# Tuning a minibinder against an RrF2 family regulator

The only tryptophan in the target sequence sits on a loop, next to a helix lined with aromatic and aliphatic side chains. This site belongs to an RrF2 family transcriptional regulator from Thomasclavelia ramosa, and a 79-residue minibinder meets it mainly through its second and third helices.

Target: MNLKMSTCYAIRIIIYLSEKECLISSKELSKKLIIPQGYLFKVLKILQDKDFVDSYIGAGGGFILKKDPRDIVVFDIVDATEISERANNWLENREYQENQVAAINKARCFYTQLQVCVDDMLKRMTVQDLIEIGAD

Starting binder: DDEDSEEFDYEMRLMEQKLKAAIEALRNGGSLSPEVVIDLLTIFFALEKYFEKNIENITEEQIEQMARILELFQELASL

In silico complex, binder last:
Amino acid sequence: MNLKMSTCYAIRIIIYLSEKECLISSKELSKKLIIPQGYLFKVLKILQDKDFVDSYIGAGGGFILKKDPRDIVVFDIVDATEISERANNWLENREYQENQVAAINKARCFYTQLQVCVDDMLKRMTVQDLIEIGAD
Amino acid sequence: DDEDSEEFDYEMRLMEQKLKAAIEALRNGGSLSPEVVIDLLTIFFALEKYFEKNIENITEEQIEQMARILELFQELASL
């Protein structure tokens, strides 16, 4: 959950920055999106390293979207924020009883297929698509 | 265990409801809102946490629920 929460926060940050089209302070992002500042800076660092966001230091500084929302595929945000684990690695490191193996393999297969479906859906969406849905 | 299974059932029913609503909206000429996309992702990640803790206790009923959810996602993706 904690690592995947960074993905949800990243999407919220990028949508918010896309809608404002101006420099937004970390204080405003933390307050408006209800994200603890320590966690917010972790996510912003990832987004900056992947060229989604620029940062400016000093008084009146903050963060602004670097890319056009029409050029940001939603999947690229998910991919950038999933730094250490894809879902199924934790399933492979356990000893199981023989009578459990069939059900566990069905669950692994289901989760893998679901993940592919979700990823494919997100690969066809841009941030602009999400913003336009709310407008018109 | 029973508490985790009840949470799983709730999350699966919620995901099913949201997927069906999203499919209906698209078929009627509507669109997916950012809130719906984020809700679906949040539920997807909650399911991952459940599997991480509880894979050894997965029931046949839960496998059937997963199959229904997968079918709904595939239908949504086709629109």

All structures and binding changes here are computed predictions, not measurements. Each mutant is made from, and compared with, the best binder so far, called the working design. Replaced residues always belong to the binder, and the partners they touch belong to the target.

## 1. Glu56 and Phe73

The first mutant has aspartate in place of Glu56 and valine in place of Phe73. The loop glutamate touches Tyr96 and makes a backbone hydrogen bond with Gln100; the phenylalanine, on helix 3, rests against Leu114 and Val118. This binder is predicted to engage the target about as tightly as the working design. Asp56 only grazes its partners, while Val73 holds Leu114 and reaches Cys117, perhaps preserving enough nonpolar contact. Neither replacement is kept.

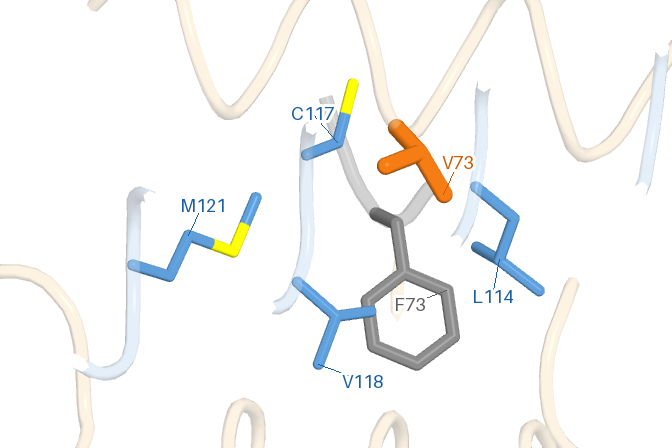
Valine (orange) in place of Phe73 (gray), with target Leu114, Cys117, Val118 and Met121 (blue). Dashes in these pictures mark polar contacts in a single prediction; the discussion ignores those that don't recur across predictions.

## 2. Phe51

Valine in place of Phe51 removes a helix 2 ring that contacts Trp90, Phe110 and Tyr111. The mutant likely ranks alongside the working design, which stays. Valine touches only Trp90, so the full aromatic cluster appears dispensable.

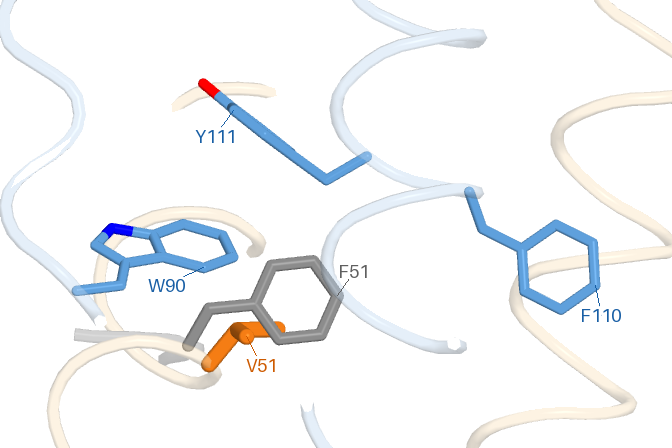
Valine in place of Phe51, with target Trp90, Phe110 and Tyr111.

## 3. Glu52 and Leu70

Histidine goes in place of Glu52, which lies against Trp90, and phenylalanine in place of Leu70, which meets Phe110 and Gln113. The modelled complex shows essentially unchanged binding, and neither is retained. His52 keeps Trp90 and adds a backbone hydrogen bond with Arg94, while Phe70 trades Phe110 for Leu114. Gains and losses may cancel.

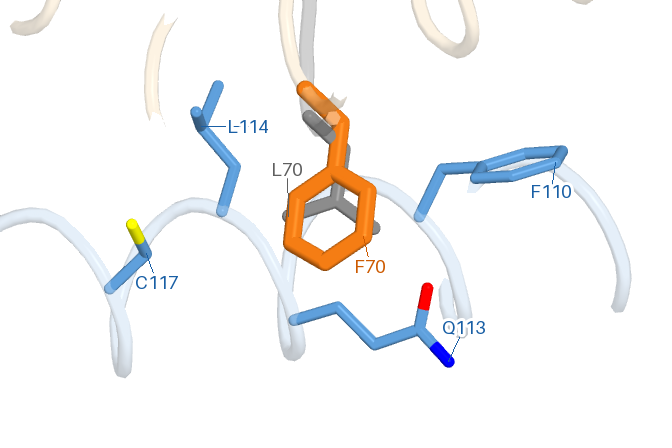
Phenylalanine in place of Leu70, with target Phe110, Gln113 and Leu114.

## 4. Glu48

Valine in place of Glu48 alters a helix 2 residue that forms a salt bridge with Lys4, hydrogen-bonds to Tyr111 and touches Ala87. The model suggests that this hinders recognition of the target, so glutamate stays. Valine contacts only Tyr111. Short and nonpolar, it can make neither polar interaction, which probably explains the decline.

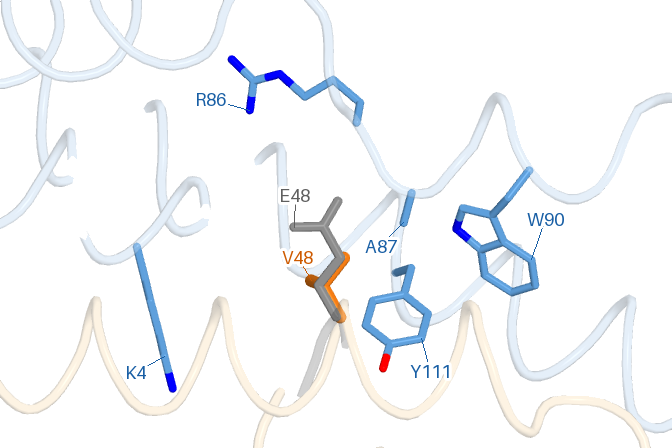
Valine in place of Glu48, with target Lys4, Ala87 and Tyr111.

## 5. Phe45

Tryptophan in place of Phe45 enlarges a helix 2 ring lying against Lys4 and Thr7. Predicted binding holds steady, and the mutant is set aside. Trp45 finds no stable partner, and binder Glu48 loses its salt bridge to Lys4, although binder Leu40 gains Met121. That bridge alone may therefore not account for the value of Glu48.

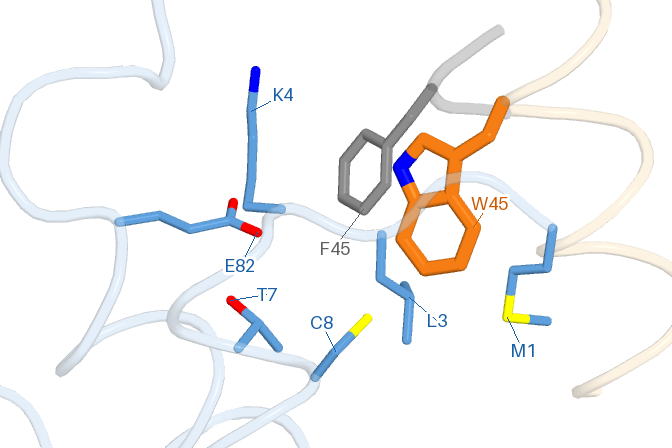
Tryptophan in place of Phe45, with target Lys4 and Thr7.

## 6. Ala46

Glycine goes in place of Ala46, a helix 2 residue without a lasting target contact. The binder is expected to engage about as tightly as the working design, which stands. Gly46 merely brushes Lys4, and the missing methyl group apparently contributes little to the interface.

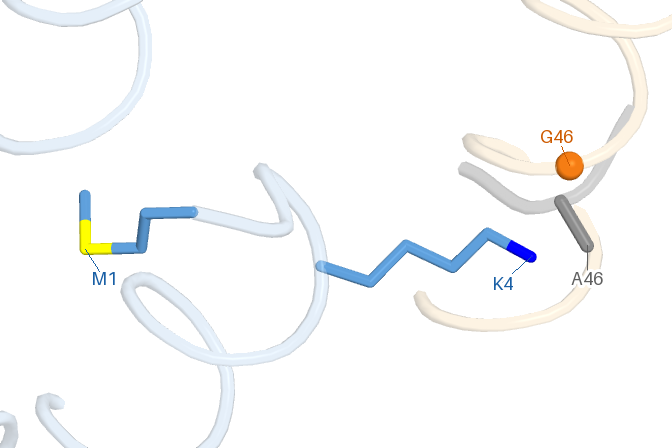
Glycine in place of Ala46, with target Met1 and Lys4.

## 7. Phe45

Isoleucine in place of Phe45 exchanges the ring beside Lys4 and Thr7 for a branched chain. The mutant likely ranks level with the working design and is not kept. Ile45 touches Leu3 instead. Together with the tryptophan result, this suggests a permissive position.

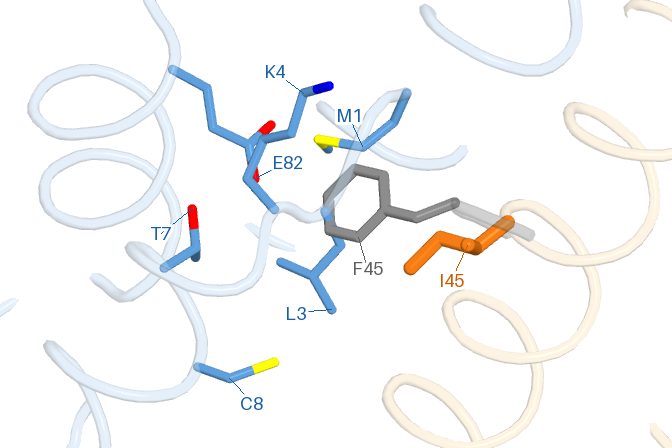
Isoleucine in place of Phe45, with target Leu3, Lys4 and Thr7.

## 8. Phe51

Tyrosine in place of Phe51 adds a hydroxyl to the ring among Trp90, Phe110 and Tyr111. The complex shows about the same computed binding, so phenylalanine remains. Tyr51 keeps Trp90 and Tyr111 and swaps Phe110 for Ala107, seemingly an even exchange.

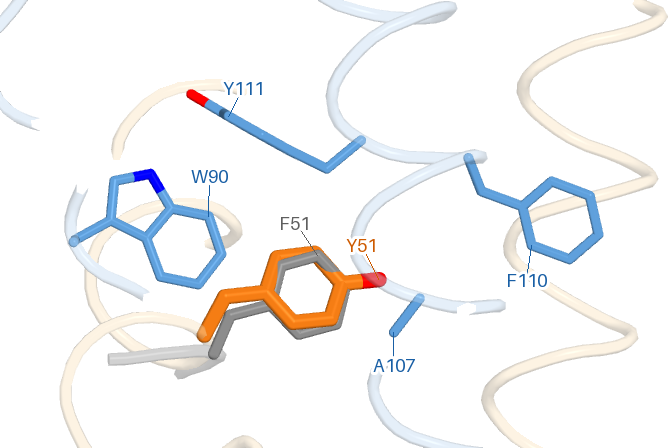
Tyrosine in place of Phe51, with target Trp90, Ala107, Phe110 and Tyr111.

## 9. Ala77

Leucine goes in place of Ala77, near the end of helix 3, where the only contact is a backbone hydrogen bond with Arg124. The model suggests enhanced recognition, and this mutant becomes the working design. Leu77 keeps that bond and settles against Cys117, Asp120, Met121 and Arg124. The longer side chain probably buries target surface that a methyl group cannot reach, outweighing a lost salt bridge between binder Glu60 and target Lys106.

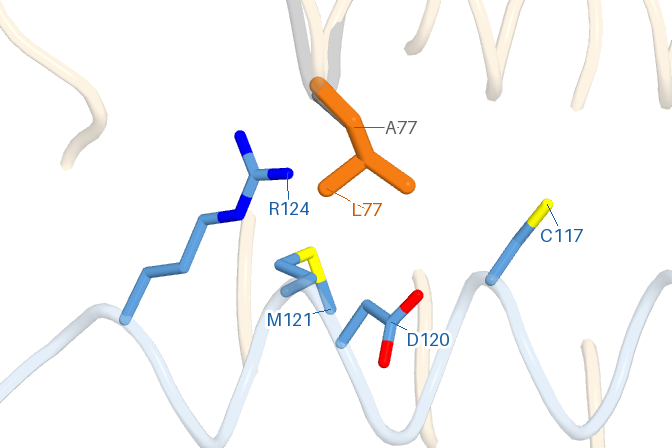
Leucine in place of Ala77, with target Cys117, Asp120, Met121 and Arg124.

## 10. Leu40

Lysine goes in place of Leu40, a helix 2 residue resting on Met121. Predicted binding deteriorates sharply, and the mutant is discarded. The binder cannot be placed reliably, so there are no new contacts to inspect. One plausible cause is the cost of burying a charge against nonpolar methionine.

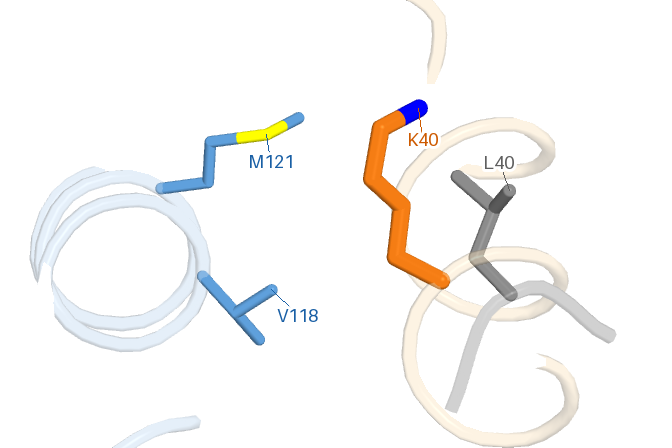
Lysine in place of Leu40, with target Val118 and Met121.

## 11. Pro34

Alanine goes in place of Pro34, which touches Leu130 and Ile133 from the start of helix 2. This binder is predicted to engage more tightly than the working design and succeeds it. Ala34 only skims Ile15 and Leu130, while binder Ile55 gains Trp90. The local contacts do not explain the improvement; removing the proline ring may let the helix settle differently.

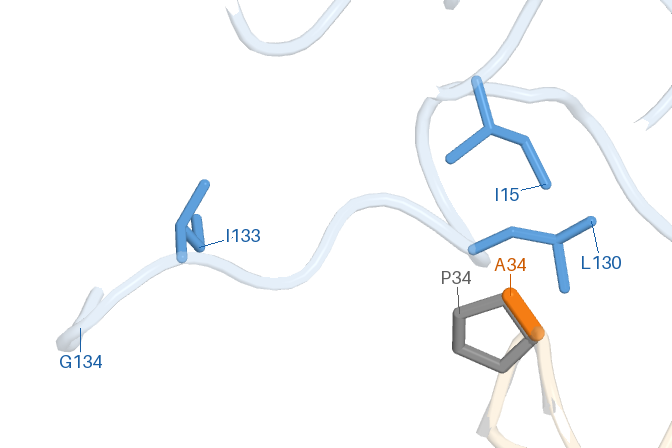
Alanine in place of Pro34, with target Ile15, Leu130 and Ile133.

## 12. Ile63

Valine in place of Ile63 shortens a helix 3 side chain that meets Ala103 and Lys106. The mutant likely ranks alongside the working design and is not adopted. Valine reaches both partners, so the extra carbon of isoleucine seems unnecessary.

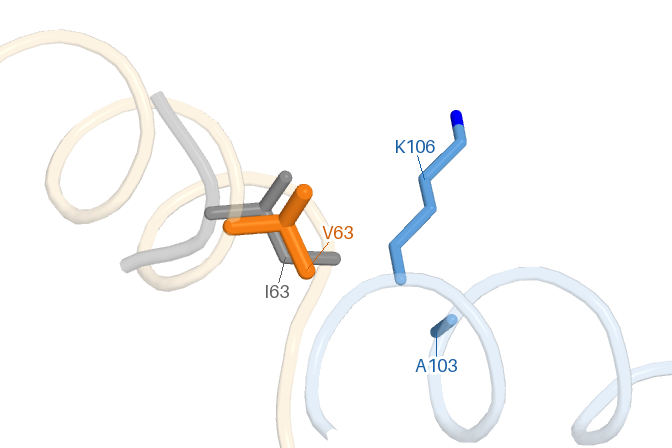
Valine in place of Ile63, with target Ala103 and Lys106.

## 13. Val37 and Ile63

Threonine goes in place of Val37, a helix 2 neighbour of Met125 and Leu130, and leucine in place of Ile63, beside Ala103 and Lys106. The modelled complex shows much the same binding, and neither is carried forward. Thr37 touches Met121 and Met125, while Leu63 adds Ala107 to the earlier partners. Both preserve side-chain size, which may explain the tolerance.

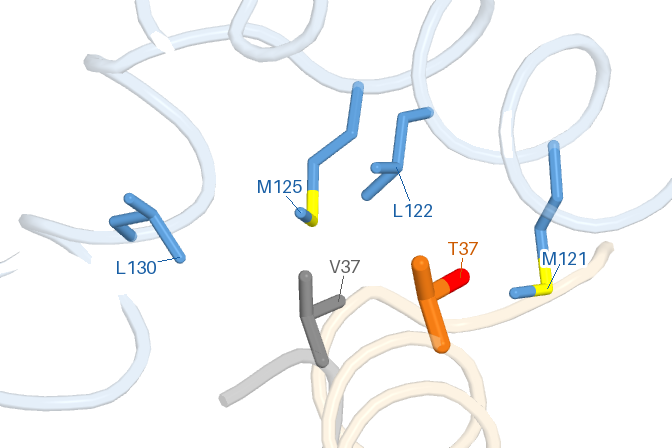
Threonine in place of Val37, with target Met121, Met125 and Leu130.

## 14. Phe45 and Phe73

This mutant has methionine in place of Phe45 and asparagine in place of Phe73. The first ring now contacts Lys4, Thr7, Cys8 and Glu82; the second contacts Leu114, Cys117, Val118 and Met121. The model suggests that the pair hinders recognition, and it is dropped. The binder shifts, Met45 has no settled partner, and Asn73 touches Cys117 and hydrogen-bonds to the backbone of Gln113. Since position 45 tolerates other replacements, a polar amide on the nonpolar patch is the likelier cause, though this mutant cannot separate the two.

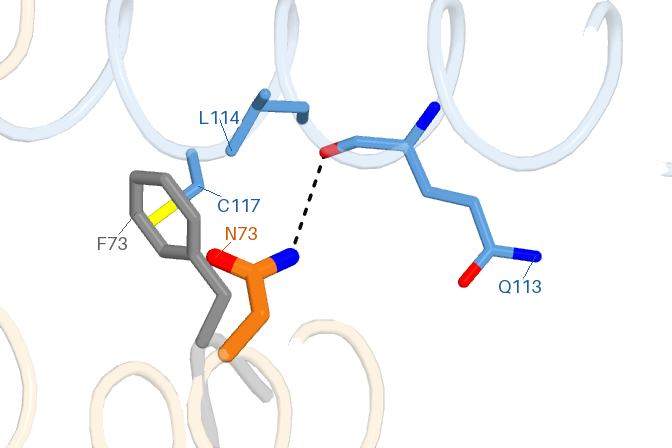
Asparagine in place of Phe73, with the old binder laid onto the new pose beside target Gln113, Leu114 and Cys117.

## 15. Ile38 and Thr42

On helix 2, glutamate goes in place of Ile38, which leans on Ile11 and Arg12, and isoleucine in place of Thr42, which grazes Cys8. Predicted binding improves, and both enter the working design. Glu38 forms a salt bridge with Arg12, and both new residues contact Cys8. An acid complements arginine and isoleucine suits the rather nonpolar cysteine, so either or both may be responsible.

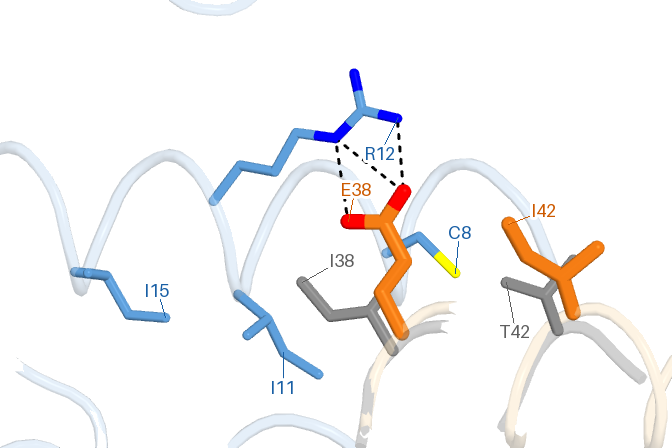
Glutamate in place of Ile38 and isoleucine in place of Thr42, with target Cys8, Ile11 and Arg12.

## 16. Glu60

Asparagine goes in place of Glu60 on helix 3, now only in glancing contact with Lys106. The binder is expected to engage about as tightly as the working design, which stays. Asn60 has no regular partner, but with the salt bridge already gone there is probably little to lose.

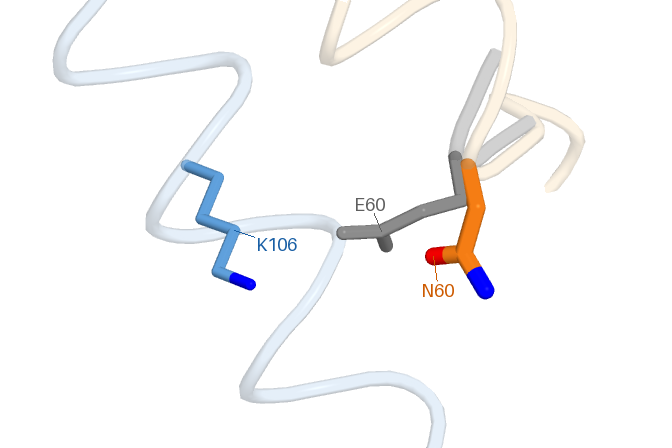
Asparagine in place of Glu60, with target Lys106.

## 17. Ile55

Valine in place of Ile55 trims a loop residue set among Trp90, Tyr96, Ile104 and Ala107. The mutant likely ranks level with the working design and is left behind. Val55 retains Trp90 and Ile104, which may be enough to seat the loop.

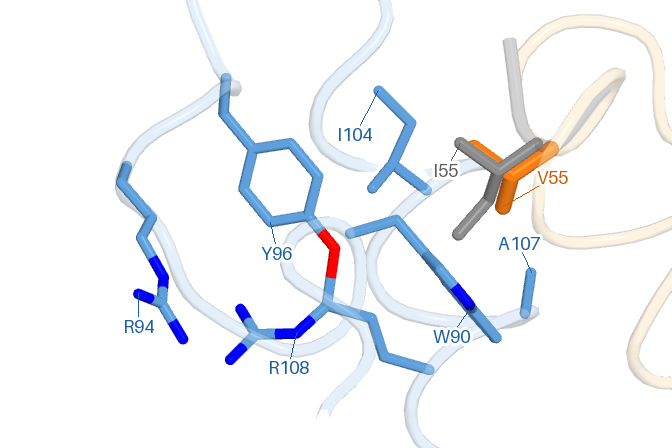
Valine in place of Ile55, with target Trp90, Tyr96, Ile104 and Ala107.

## 18. Glu56

Alanine in place of Glu56 removes a loop charge next to Tyr96. The complex shows no real change in computed binding, and glutamate is kept. Ala56 touches Tyr96 and Gln100. As aspartate is also tolerated, neither length nor charge appears critical.

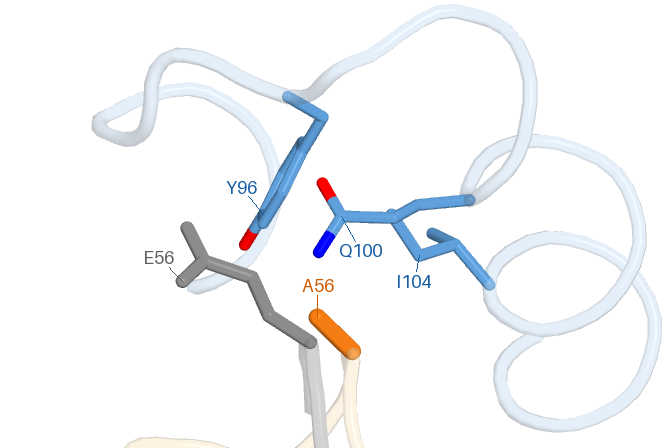
Alanine in place of Glu56, with target Tyr96, Gln100 and Ile104.

## 19. Phe73

Alanine in place of Phe73 removes the ring beside Leu114, Cys117, Val118 and Met121. The model suggests poorer recognition, so phenylalanine stays. Ala73 reaches only Cys117, and binder Phe44 loses Val118. Valine, tolerated in an earlier double mutant, still reaches Leu114, whereas alanine and asparagine do not. The position therefore seems to need nonpolar bulk, though not necessarily a ring.

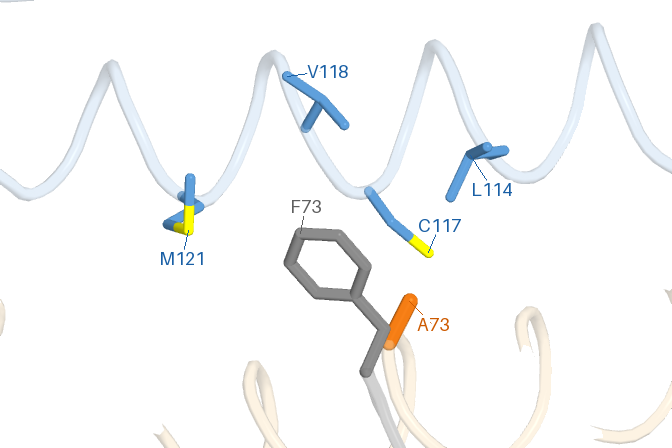
Alanine in place of Phe73, with target Leu114, Cys117, Val118 and Met121.

## What the target asks of a binder

The best design is mutant 15, with alanine in place of Pro34, glutamate in place of Ile38, isoleucine in place of Thr42 and leucine in place of Ala77. Its predicted binding is far better than that of the start, and its interface is modelled with confidence.

Final binder: DDEDSEEFDYEMRLMEQKLKAAIEALRNGGSLSAEVVEDLLIIFFALEKYFEKNIENITEEQIEQMARILELFQELLSL

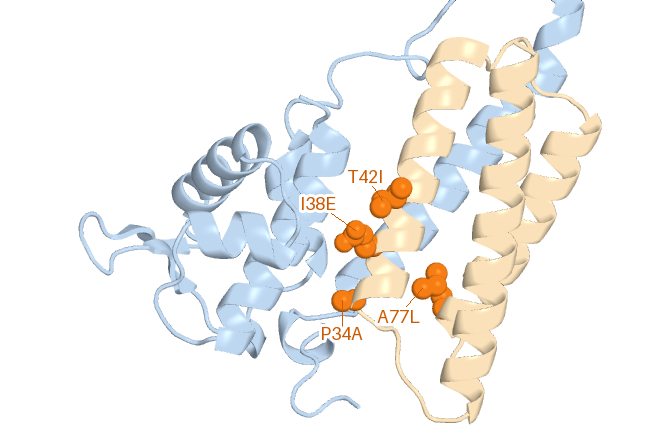
The final complex, with the target pale blue, the binder pale orange and the replaced side chains as orange spheres.

The predictions favor nonpolar cover along the target helix from Phe110 to Met121, supplied by binder Leu40, Phe44, Leu70, Phe73 and Leu77, although Phe44 is untested. Near target Trp90, binder positions 51 and 55 each accept a smaller hydrophobic side chain. Glutamate is favored at binder position 48, facing target Lys4 and Tyr111, and at 38, facing target Arg12, at least when paired with isoleucine at 42. Alanine is preferred to proline at 34, while positions 45, 56, 60 and 63 appear permissive.

The predictions disfavor lysine at binder position 40, valine at 48, and a very small or, probably, a polar residue at 73. Overall, they favor well-filled hydrophobic contacts with acidic side chains set opposite target Lys4 and Arg12.